Designing a minibinder against L-dopachrome isomerase

A tyrosine sits on a helix of L-dopachrome isomerase from Hexamitinae, our target, at a site it shares with loops carrying two phenylalanines, a lysine and an aspartate. A 94-residue minibinder faces this site with its second and third helices. Structures are computed, not measured, and so is each verdict on whether a change helps binding, hurts it or leaves it alone.

Target sequence: MPCAIIHSNVNIDQAKSDQLTSEISRVIAKCADKPEAYVMVGYQHVVSLAFGGSNQPAAFVELSSIGALDPDKNKTMSQQISQKFAELLSIDGSRVYVTFTEVKPSNWGFNGTTF

Starting binder: SNMTPEEQAQLRRELMVGAQELSERVEVLAALVENGDFPKELTEAQRQEKLKQLDDLRDILRFIRREAKNGDDPELIRAEFKFAQLVFGSVENN

The two are predicted to dock like this:
């Protein structure tokens, strides 16, 4: 059950946000080898996002999952997520952070209960 | 997890049976929604959302059956099966 929240100082409209979250959802599903029905992706505009002392375009992706994470999958996801930011938002990959956090099933709430 | 090989094998069997049974229930419910026989009045948008959720469940349950048989981590598949059960319950009761 992957969930990714994107934080970026790039202000985008609804149509671009829907395109980006949809494309990143498919990247996550493919790389994690999971049905896309498990995947949640959100885009949060952050008015200021400094990286290396610069407020130039940047992004930080928080990706949490129950399983489906390992060093090789994480590396592939980081590569393909960065590529989507470059293609769709013109954010250079050297200004993209992605974190991968494994979550225990009992620490993941859904539909009024936990897994 | 610290499950023994025997405990893992039993869990795999339970997941396979449970996924097959839920797949059958998905098909029954899909027919009710498709045929206009769902117990509650549905708008067209609500009907289409239920059909999409049921189609997603078909994909999920096919994946679960495959992973219960061949996957490396049956405890992960248990959490994924609970997701399917919870989604089905929501579709059935709302």
């Amino acid at each position: 059950m992957p969930c990714a929240i994107i934080h970026s100082n790039v202000n985008i409209d609804q149509a671009k946000s829907d395109q980006l979250t949809s494309e990143i959802s498919r990247v996550i599903a493919k790389c994690a080898d999971k049905p896309e029905a498990y995947v949640m992706v959100g885009y949060q505009h952050v008015v200021s996002l400094a990286f290396g002392g610069s407020n130039q375009p940047a992004a930080f992706v928080e990706l949490s999952s129950i399983g489906a994470l390992d060093p090789d999958k994480n590396k592939t996801m980081s590569q393909q997520i960065s590529q989507k930011f470059a293609e769709l938002l013109s954010i250079d990959g050297s200004r993209v952070y992605v974190t991968f956090t494994e979550v225990k099933p009992s620490n993941w709430g859904f539909n009024g209960t936990t897994f | 997890s610290n499950m023994t090989p025997e405990e893992q094998a039993q869990l795999r069997r339970e997941l396979m049976v449970g996924a097959q049974e839920l797949s059958e229930r998905v098909e029954v419910l899909a027919a009710l929604v498709e045929n206009g026989d769902f117990p509650k009045e549905l708008t067209e948008a609500q009907r289409q959302e239920k059909l999409k959720q049921l189609d997603d469940l078909r994909d999920i349950l096919r994946f679960i059956r495959r992973e219960a048989k061949n996957g490396d981590d049956p405890e992960l598949i248990r959490a994924e099966f609970k997701f399917a059960q919870l989604v089905f319950g929501s579709v059935e009761n709302n």

Each variant is built from the best design so far, the template, and compared with it. Changed residues always belong to the binder, and the residues they touch belong to the target.

E80, on helix 3, lies against the target's M1 and Y38, forms a salt bridge with K34 and hydrogen-bonds to Y38 through its backbone. Can the E80V variant out-bind the template?

Prediction: No, it falls short. The binder cannot be placed reliably on the target. Valine has no charge to pair with K34, which probably explains the loss.

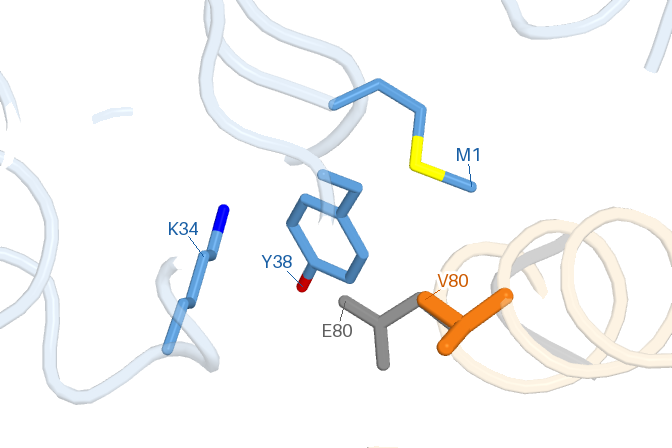
E80V near the target's M1, K34 and Y38, with the old side chain gray, the new one orange and target residues blue. Only one of the repeated predictions is pictured each time, with dashes for its possible hydrogen bonds; a bond that most other predictions lack is treated as absent in the text.

F63, on helix 2, rests against the target's K34 and P35, and E80 also reaches K34. If F63M and E80D were made together, would you call the result a stronger or weaker binder?

Prediction: Neither; comparable to before. M63 adds contact with Y38, while D80 keeps the salt bridge and hydrogen-bonds to Y38 but leaves M1. The binder's E67 gains a salt bridge with K34, and small hydrophobic contacts elsewhere disappear. Gains and losses may cancel, and the template stays.

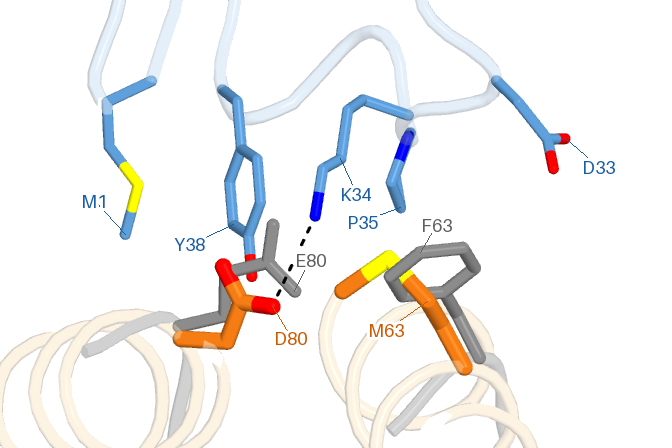
F63M and E80D with the target's M1, D33, K34, P35 and Y38.

I60, on helix 2, nestles against the target's P35, A37 and Y38. What is I60F likely to do to binding?

Prediction: Likely diminish it. F60 reaches M1 but loses A37, and the binder's E80 loses both its packing and its hydrogen bond with Y38. The ring seems too bulky to fit without disturbing its neighbors.

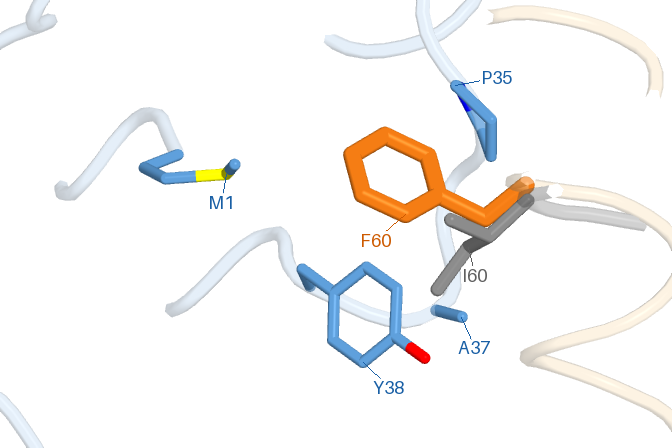
I60F with the target's M1, P35, A37 and Y38.

F83, on helix 3, sits among the target's M1, Y38, F110 and F115, a turn from E80 and its salt bridge. Can a variant with E80K and F83I beat the template?

Prediction: No, it falls far short. No dependable binding arrangement emerges. Lysine would bring a positive charge toward K34, and isoleucine would fill less of the aromatic pocket. Either could be responsible.

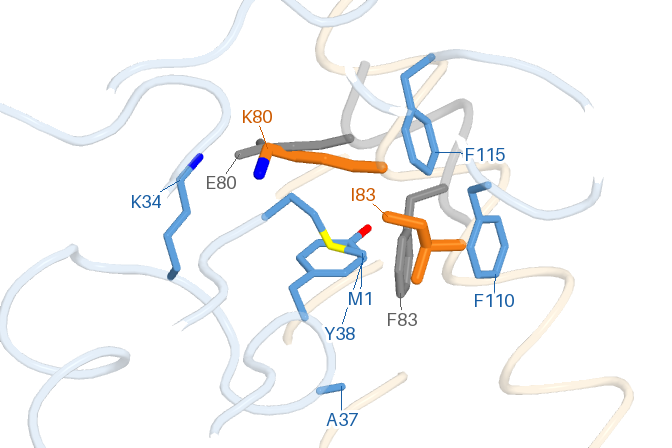
E80K and F83I with the target's M1, K34, A37, Y38, F110 and F115.

I64, on helix 2, only grazes the target's Y38, whereas F83 is surrounded by hydrophobic side chains. Would I64F with F83E make a stronger or weaker binder?

Prediction: Much weaker. Again the binder's position is uncertain. Burying a carboxylate among nonpolar groups is usually costly, so F83E is a plausible cause, although a larger residue at 64 may contribute.

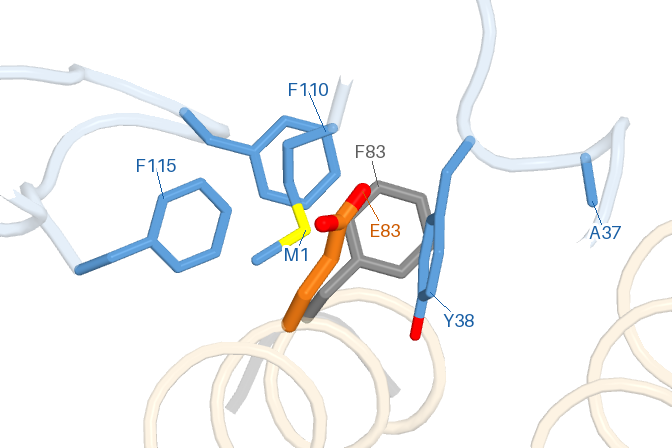
F83E with the target's M1, A37, Y38, F110 and F115.

F63 touches the target's K34 and P35, and L86, on helix 3, touches F110. What are F63Y and L86I together likely to do to binding?

Prediction: Likely enhance it. Y63 keeps its neighbors and adds Y38, and I86 adds N111, though the binder's V87 loses F110. Broader contact may help, but neither change can be credited alone. Both enter the template.

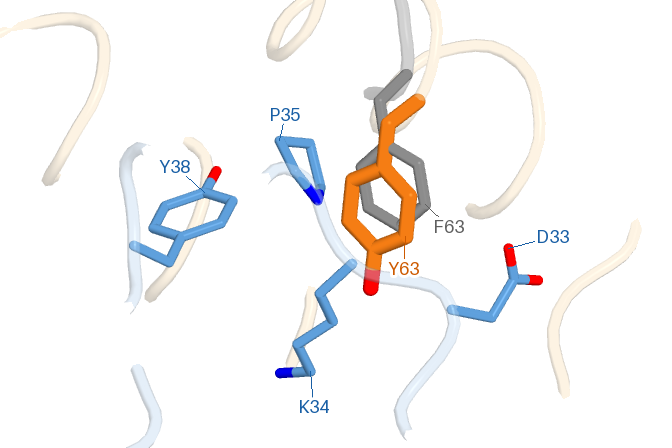
F63Y with the target's D33, K34, P35 and Y38.

I86 now lies against the target's F110 and N111. Can the I86S variant out-bind the template?

Prediction: No, it falls short. S86 still touches F110 and hydrogen-bonds to N111, but the binder's Y63 loses Y38 and its A79 loses P105. The new polar bond apparently cannot make up for less hydrophobic surface against F110.

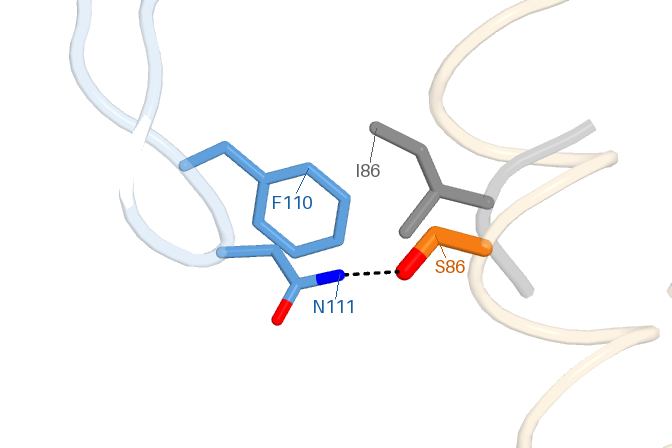
I86S with the target's F110 and N111.

The binder's R66, on helix 2, forms a salt bridge with the target's D33. If R66Q were made, would you expect a stronger or weaker binder?

Prediction: Weaker. Neutral Q66 makes no lasting contact with the target, and Y38 loses its contact with the binder's Y63 and its hydrogen bond with E80. The binder's D72 picks up a salt bridge with K34, but this does not seem to replace the pairing with D33.

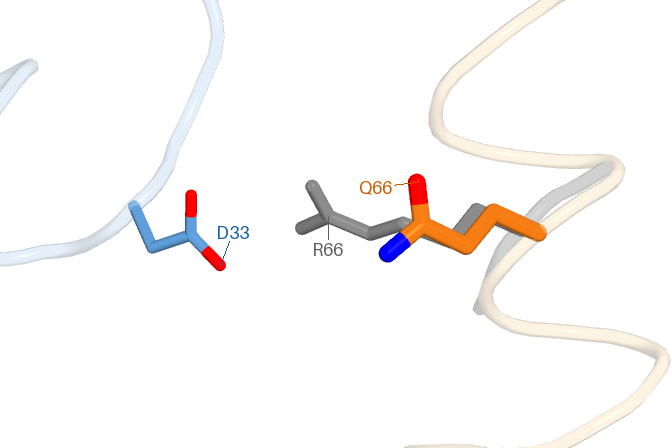
R66Q with the target's D33.

L76, on helix 3, leans on the target's loop residues I66 and G67. What is L76I likely to do to binding?

Prediction: Likely enhance it. I76 keeps the target's I66 and here loses G67, so the contacts do not explain the gain. Its different branching may simply fit the loop better. L76I joins the template.

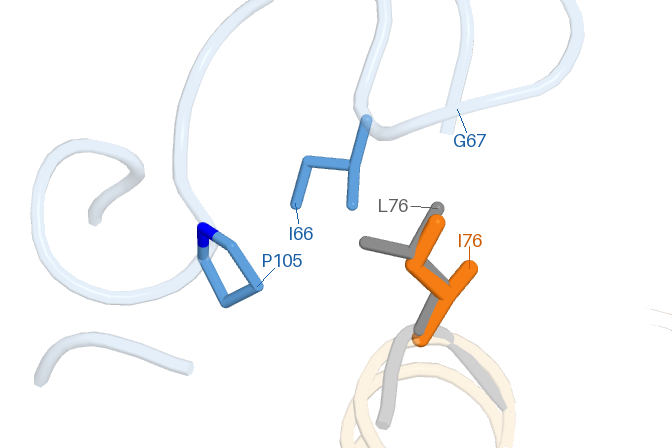
L76I with the target's I66, G67 and P105.

I86 touches the target's F110 and N111. Can I86L, which restores the starting residue, improve on the template?

Prediction: No, it ties. L86 keeps F110 and trades N111 for T113, while the binder's V87 regains F110. Either aliphatic side chain appears to cover F110 adequately. The template keeps I86.

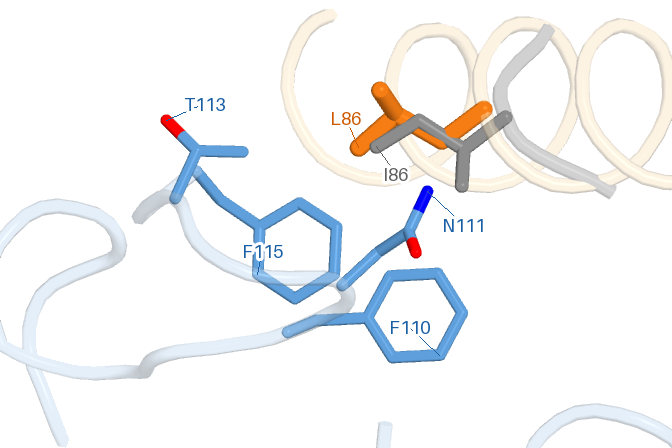
I86L with the target's F110, N111, T113 and F115.

The binder's R66 pairs with the target's D33, and F83 sits between M1, Y38, F110 and F115. Would R66A with F83Y give a stronger or weaker binder?

Prediction: Weaker. Y83 keeps those neighbors and adds a hydrogen bond to the backbone of A37, while A66 has no stable partner. Given the R66Q result, the missing salt bridge could be enough to explain this, leaving tyrosine's own effect unknown.

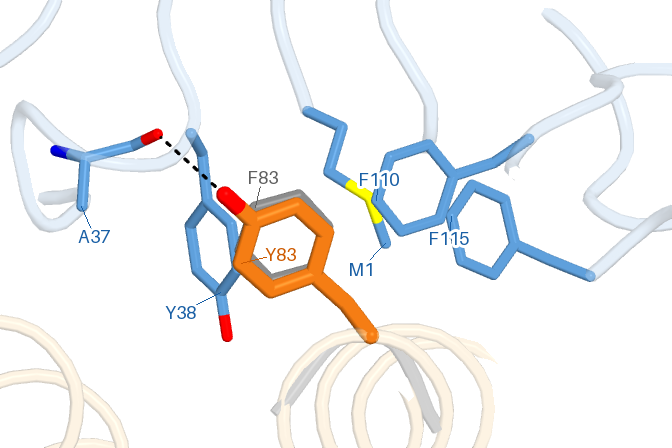
F83Y with the target's M1, A37, Y38, F110 and F115.

I60 still meets the target's P35, A37 and Y38, but the template has changed since this position was tested. What is I60F likely to do to binding now?

Prediction: Likely diminish it greatly. F60 touches only P35 and Y38, and E80's backbone hydrogen bond to Y38 disappears again. The same losses on both templates suggest a poor fit for the ring.

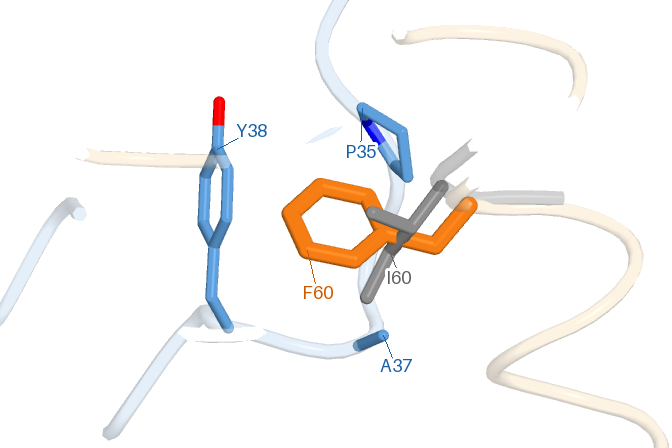
I60F with the target's P35, A37 and Y38.

I60 covers that same patch, and I76 touches the target's I66. Can a variant carrying I60N and I76L out-bind the template?

Prediction: No, it falls far short. The model finds no convincing placement for the binder. I76L undoes an earlier gain and I60N puts a polar amide on a largely nonpolar patch, so both may contribute.

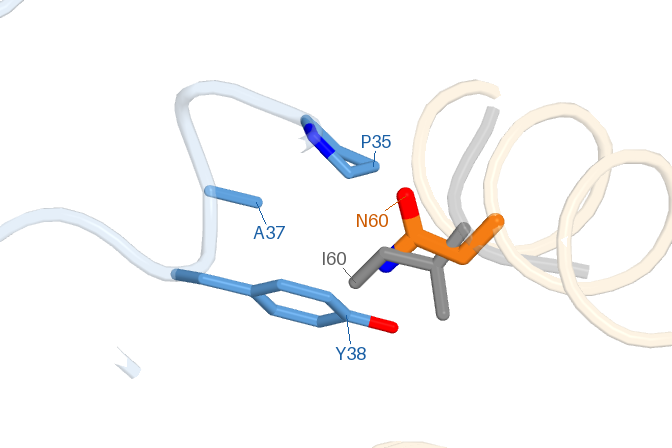
I60N with the target's P35, A37 and Y38.

Now leave I76 in place and change only I60, the neighbor of the target's P35, A37 and Y38. Is the I60N variant a stronger or weaker binder?

Prediction: Much weaker. N60 touches and hydrogen-bonds to Y38 but abandons P35 and A37, and the binder's D56 also loses A37. This change is enough for a large predicted drop, probably because the patch needs nonpolar cover.

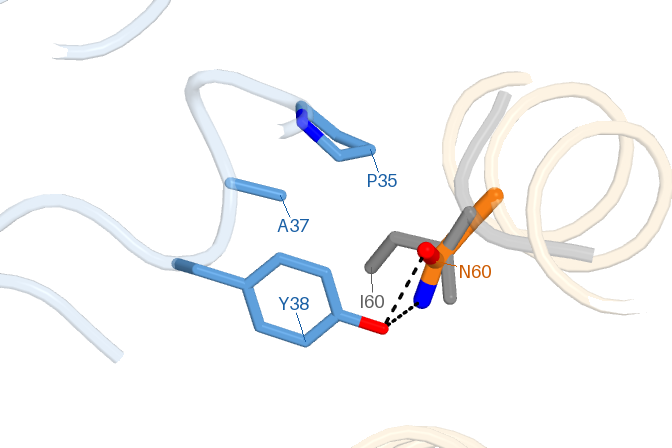
I60N alone, with the target's P35, A37 and Y38.

In the current template, Y63 hydrogen-bonds to the target's K34 and lies against K34, P35 and Y38, while I86 meets F110 and N111. What are Y63S and I86L likely to do to binding?

Prediction: Likely nothing. S63 touches only P35, L86 trades N111 for T113, and E80's hydrogen bond to Y38 is lost. However, the binder's E67 leaves the like-charged D33 and pairs with K34, which may compensate. The template stays.

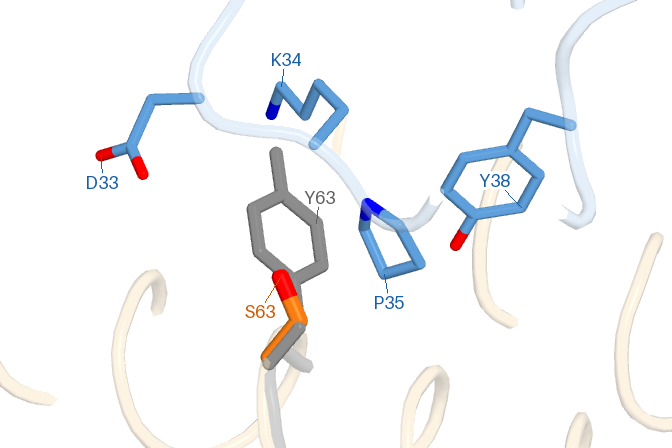
Y63S with the target's D33, K34, P35 and Y38.

I64 brushes the target's Y38, and I86 rests on F110 and N111. Can I64M with I86Y beat the template?

Prediction: No, it falls short. M64 makes no consistent contact, while Y86 adds T113. The binder's K82 shifts its hydrogen bond from the backbone of T114 to that of F115, and E80 loses its bond to Y38. The larger ring may nudge helix 3, but the two changes cannot be separated.

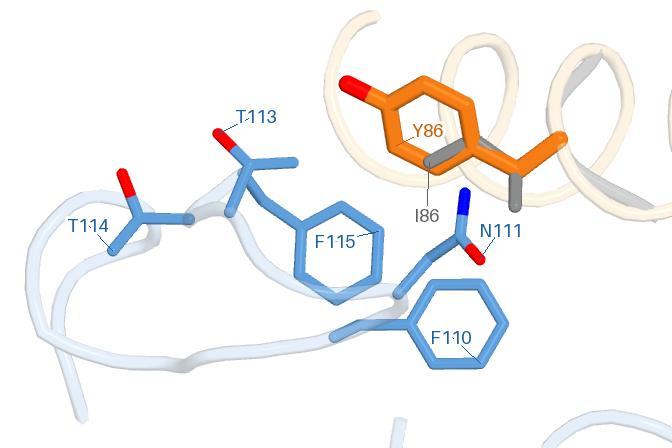
I86Y with the target's F110, N111, T113, T114 and F115.

Return to Y63 and its contacts with the target's K34, P35 and Y38. If Y63S were made alone, would you call the result stronger or weaker?

Prediction: Neither; comparable to before. Once more S63 keeps only P35, E80's hydrogen bond to Y38 goes, and the binder's E67 turns from D33 to K34. The ring seems dispensable, perhaps because that better charge pairing offsets its loss. The template keeps Y63.

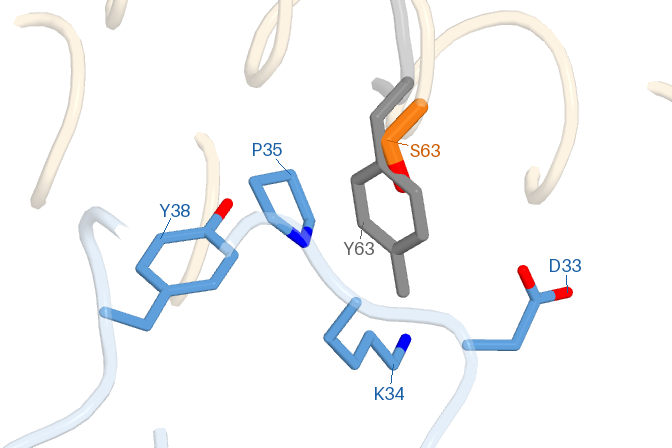
Y63S alone, with the target's D33, K34, P35 and Y38.

E80 touches the target's M1 and Y38, with a salt bridge to K34 and a backbone hydrogen bond to Y38. What is E80D alone likely to do to binding?

Prediction: Likely enhance it. D80 keeps its interactions with K34 and Y38 but loses M1, and the binder's Y63 stops hydrogen-bonding to K34. No new contact accounts for the gain, though a shorter, less flexible acid may hold the salt bridge more cheaply. The earlier tie involved F63M and a different template. E80D is carried forward.

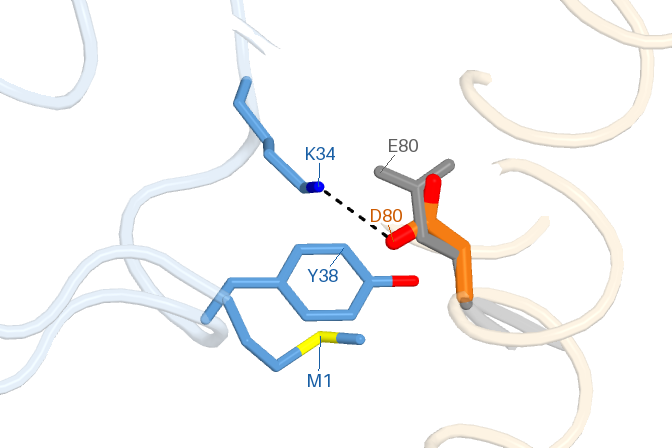
E80D with the target's M1, K34 and Y38.

F83 remains in contact with the target's M1, Y38, F110 and F115. Can the F83G variant out-bind the template?

Prediction: No, it falls far short. G83 hardly reaches Y38, F110 or F115. The binder's D80 now meets M1 and the backbone of its A84 bonds to Y38, but Y63 loses Y38. Glycine probably leaves the pocket empty and may also loosen the helix.

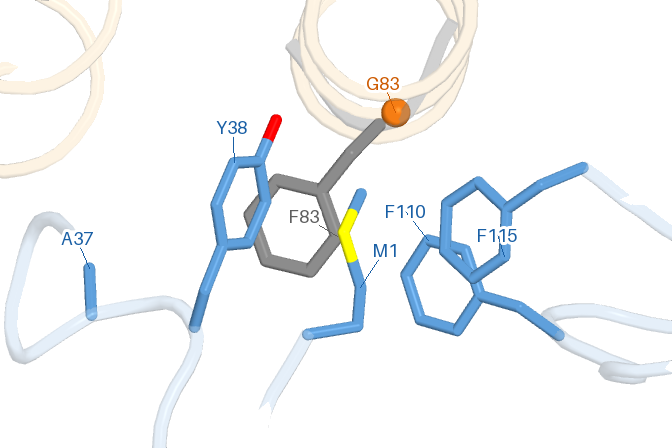
F83G with the target's M1, A37, Y38, F110 and F115.

The best design overall carries F63Y, L76I, E80D and L86I. It is predicted to bind far better than the starting design, and its interface is modelled with confidence.

Final binder: SNMTPEEQAQLRRELMVGAQELSERVEVLAALVENGDFPKELTEAQRQEKLKQLDDLRDILRYIRREAKNGDDPEIIRADFKFAQIVFGSVENN

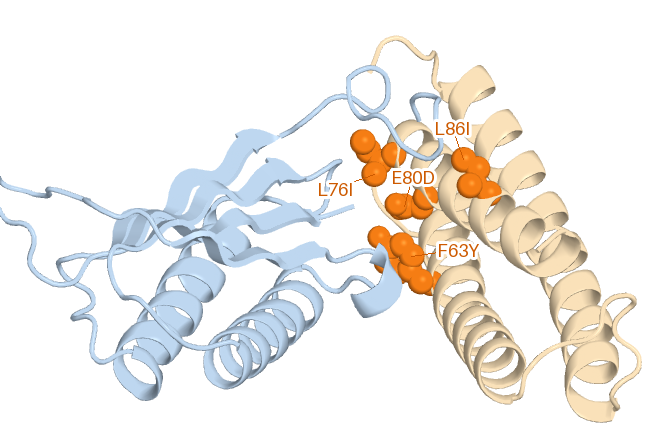
The whole final complex, with the target pale blue, the binder pale orange and side chains that differ from the start as orange spheres.

What does this target want from a binder? The predictions favor two hydrophobic anchors around its Y38: phenylalanine at binder position 83, filling the pocket shared with M1, F110 and F115, and isoleucine at 60, covering P35 and A37. They also favor two charge pairs: an acid at binder position 80, preferably aspartate, for the target's K34, and arginine at 66 for its D33.

Around these, the predictions favor isoleucine at binder position 76 against the target's I66, and either isoleucine or leucine at 86 against F110. Position 63 is more tolerant, with serine matching tyrosine. They argue against a bulky ring or polar amide at 60, glycine at 83, serine at 86, and removing the charge at 66 or 80. A new hydrogen bond does not appear to repay the loss of a well-fitted hydrophobic side chain here.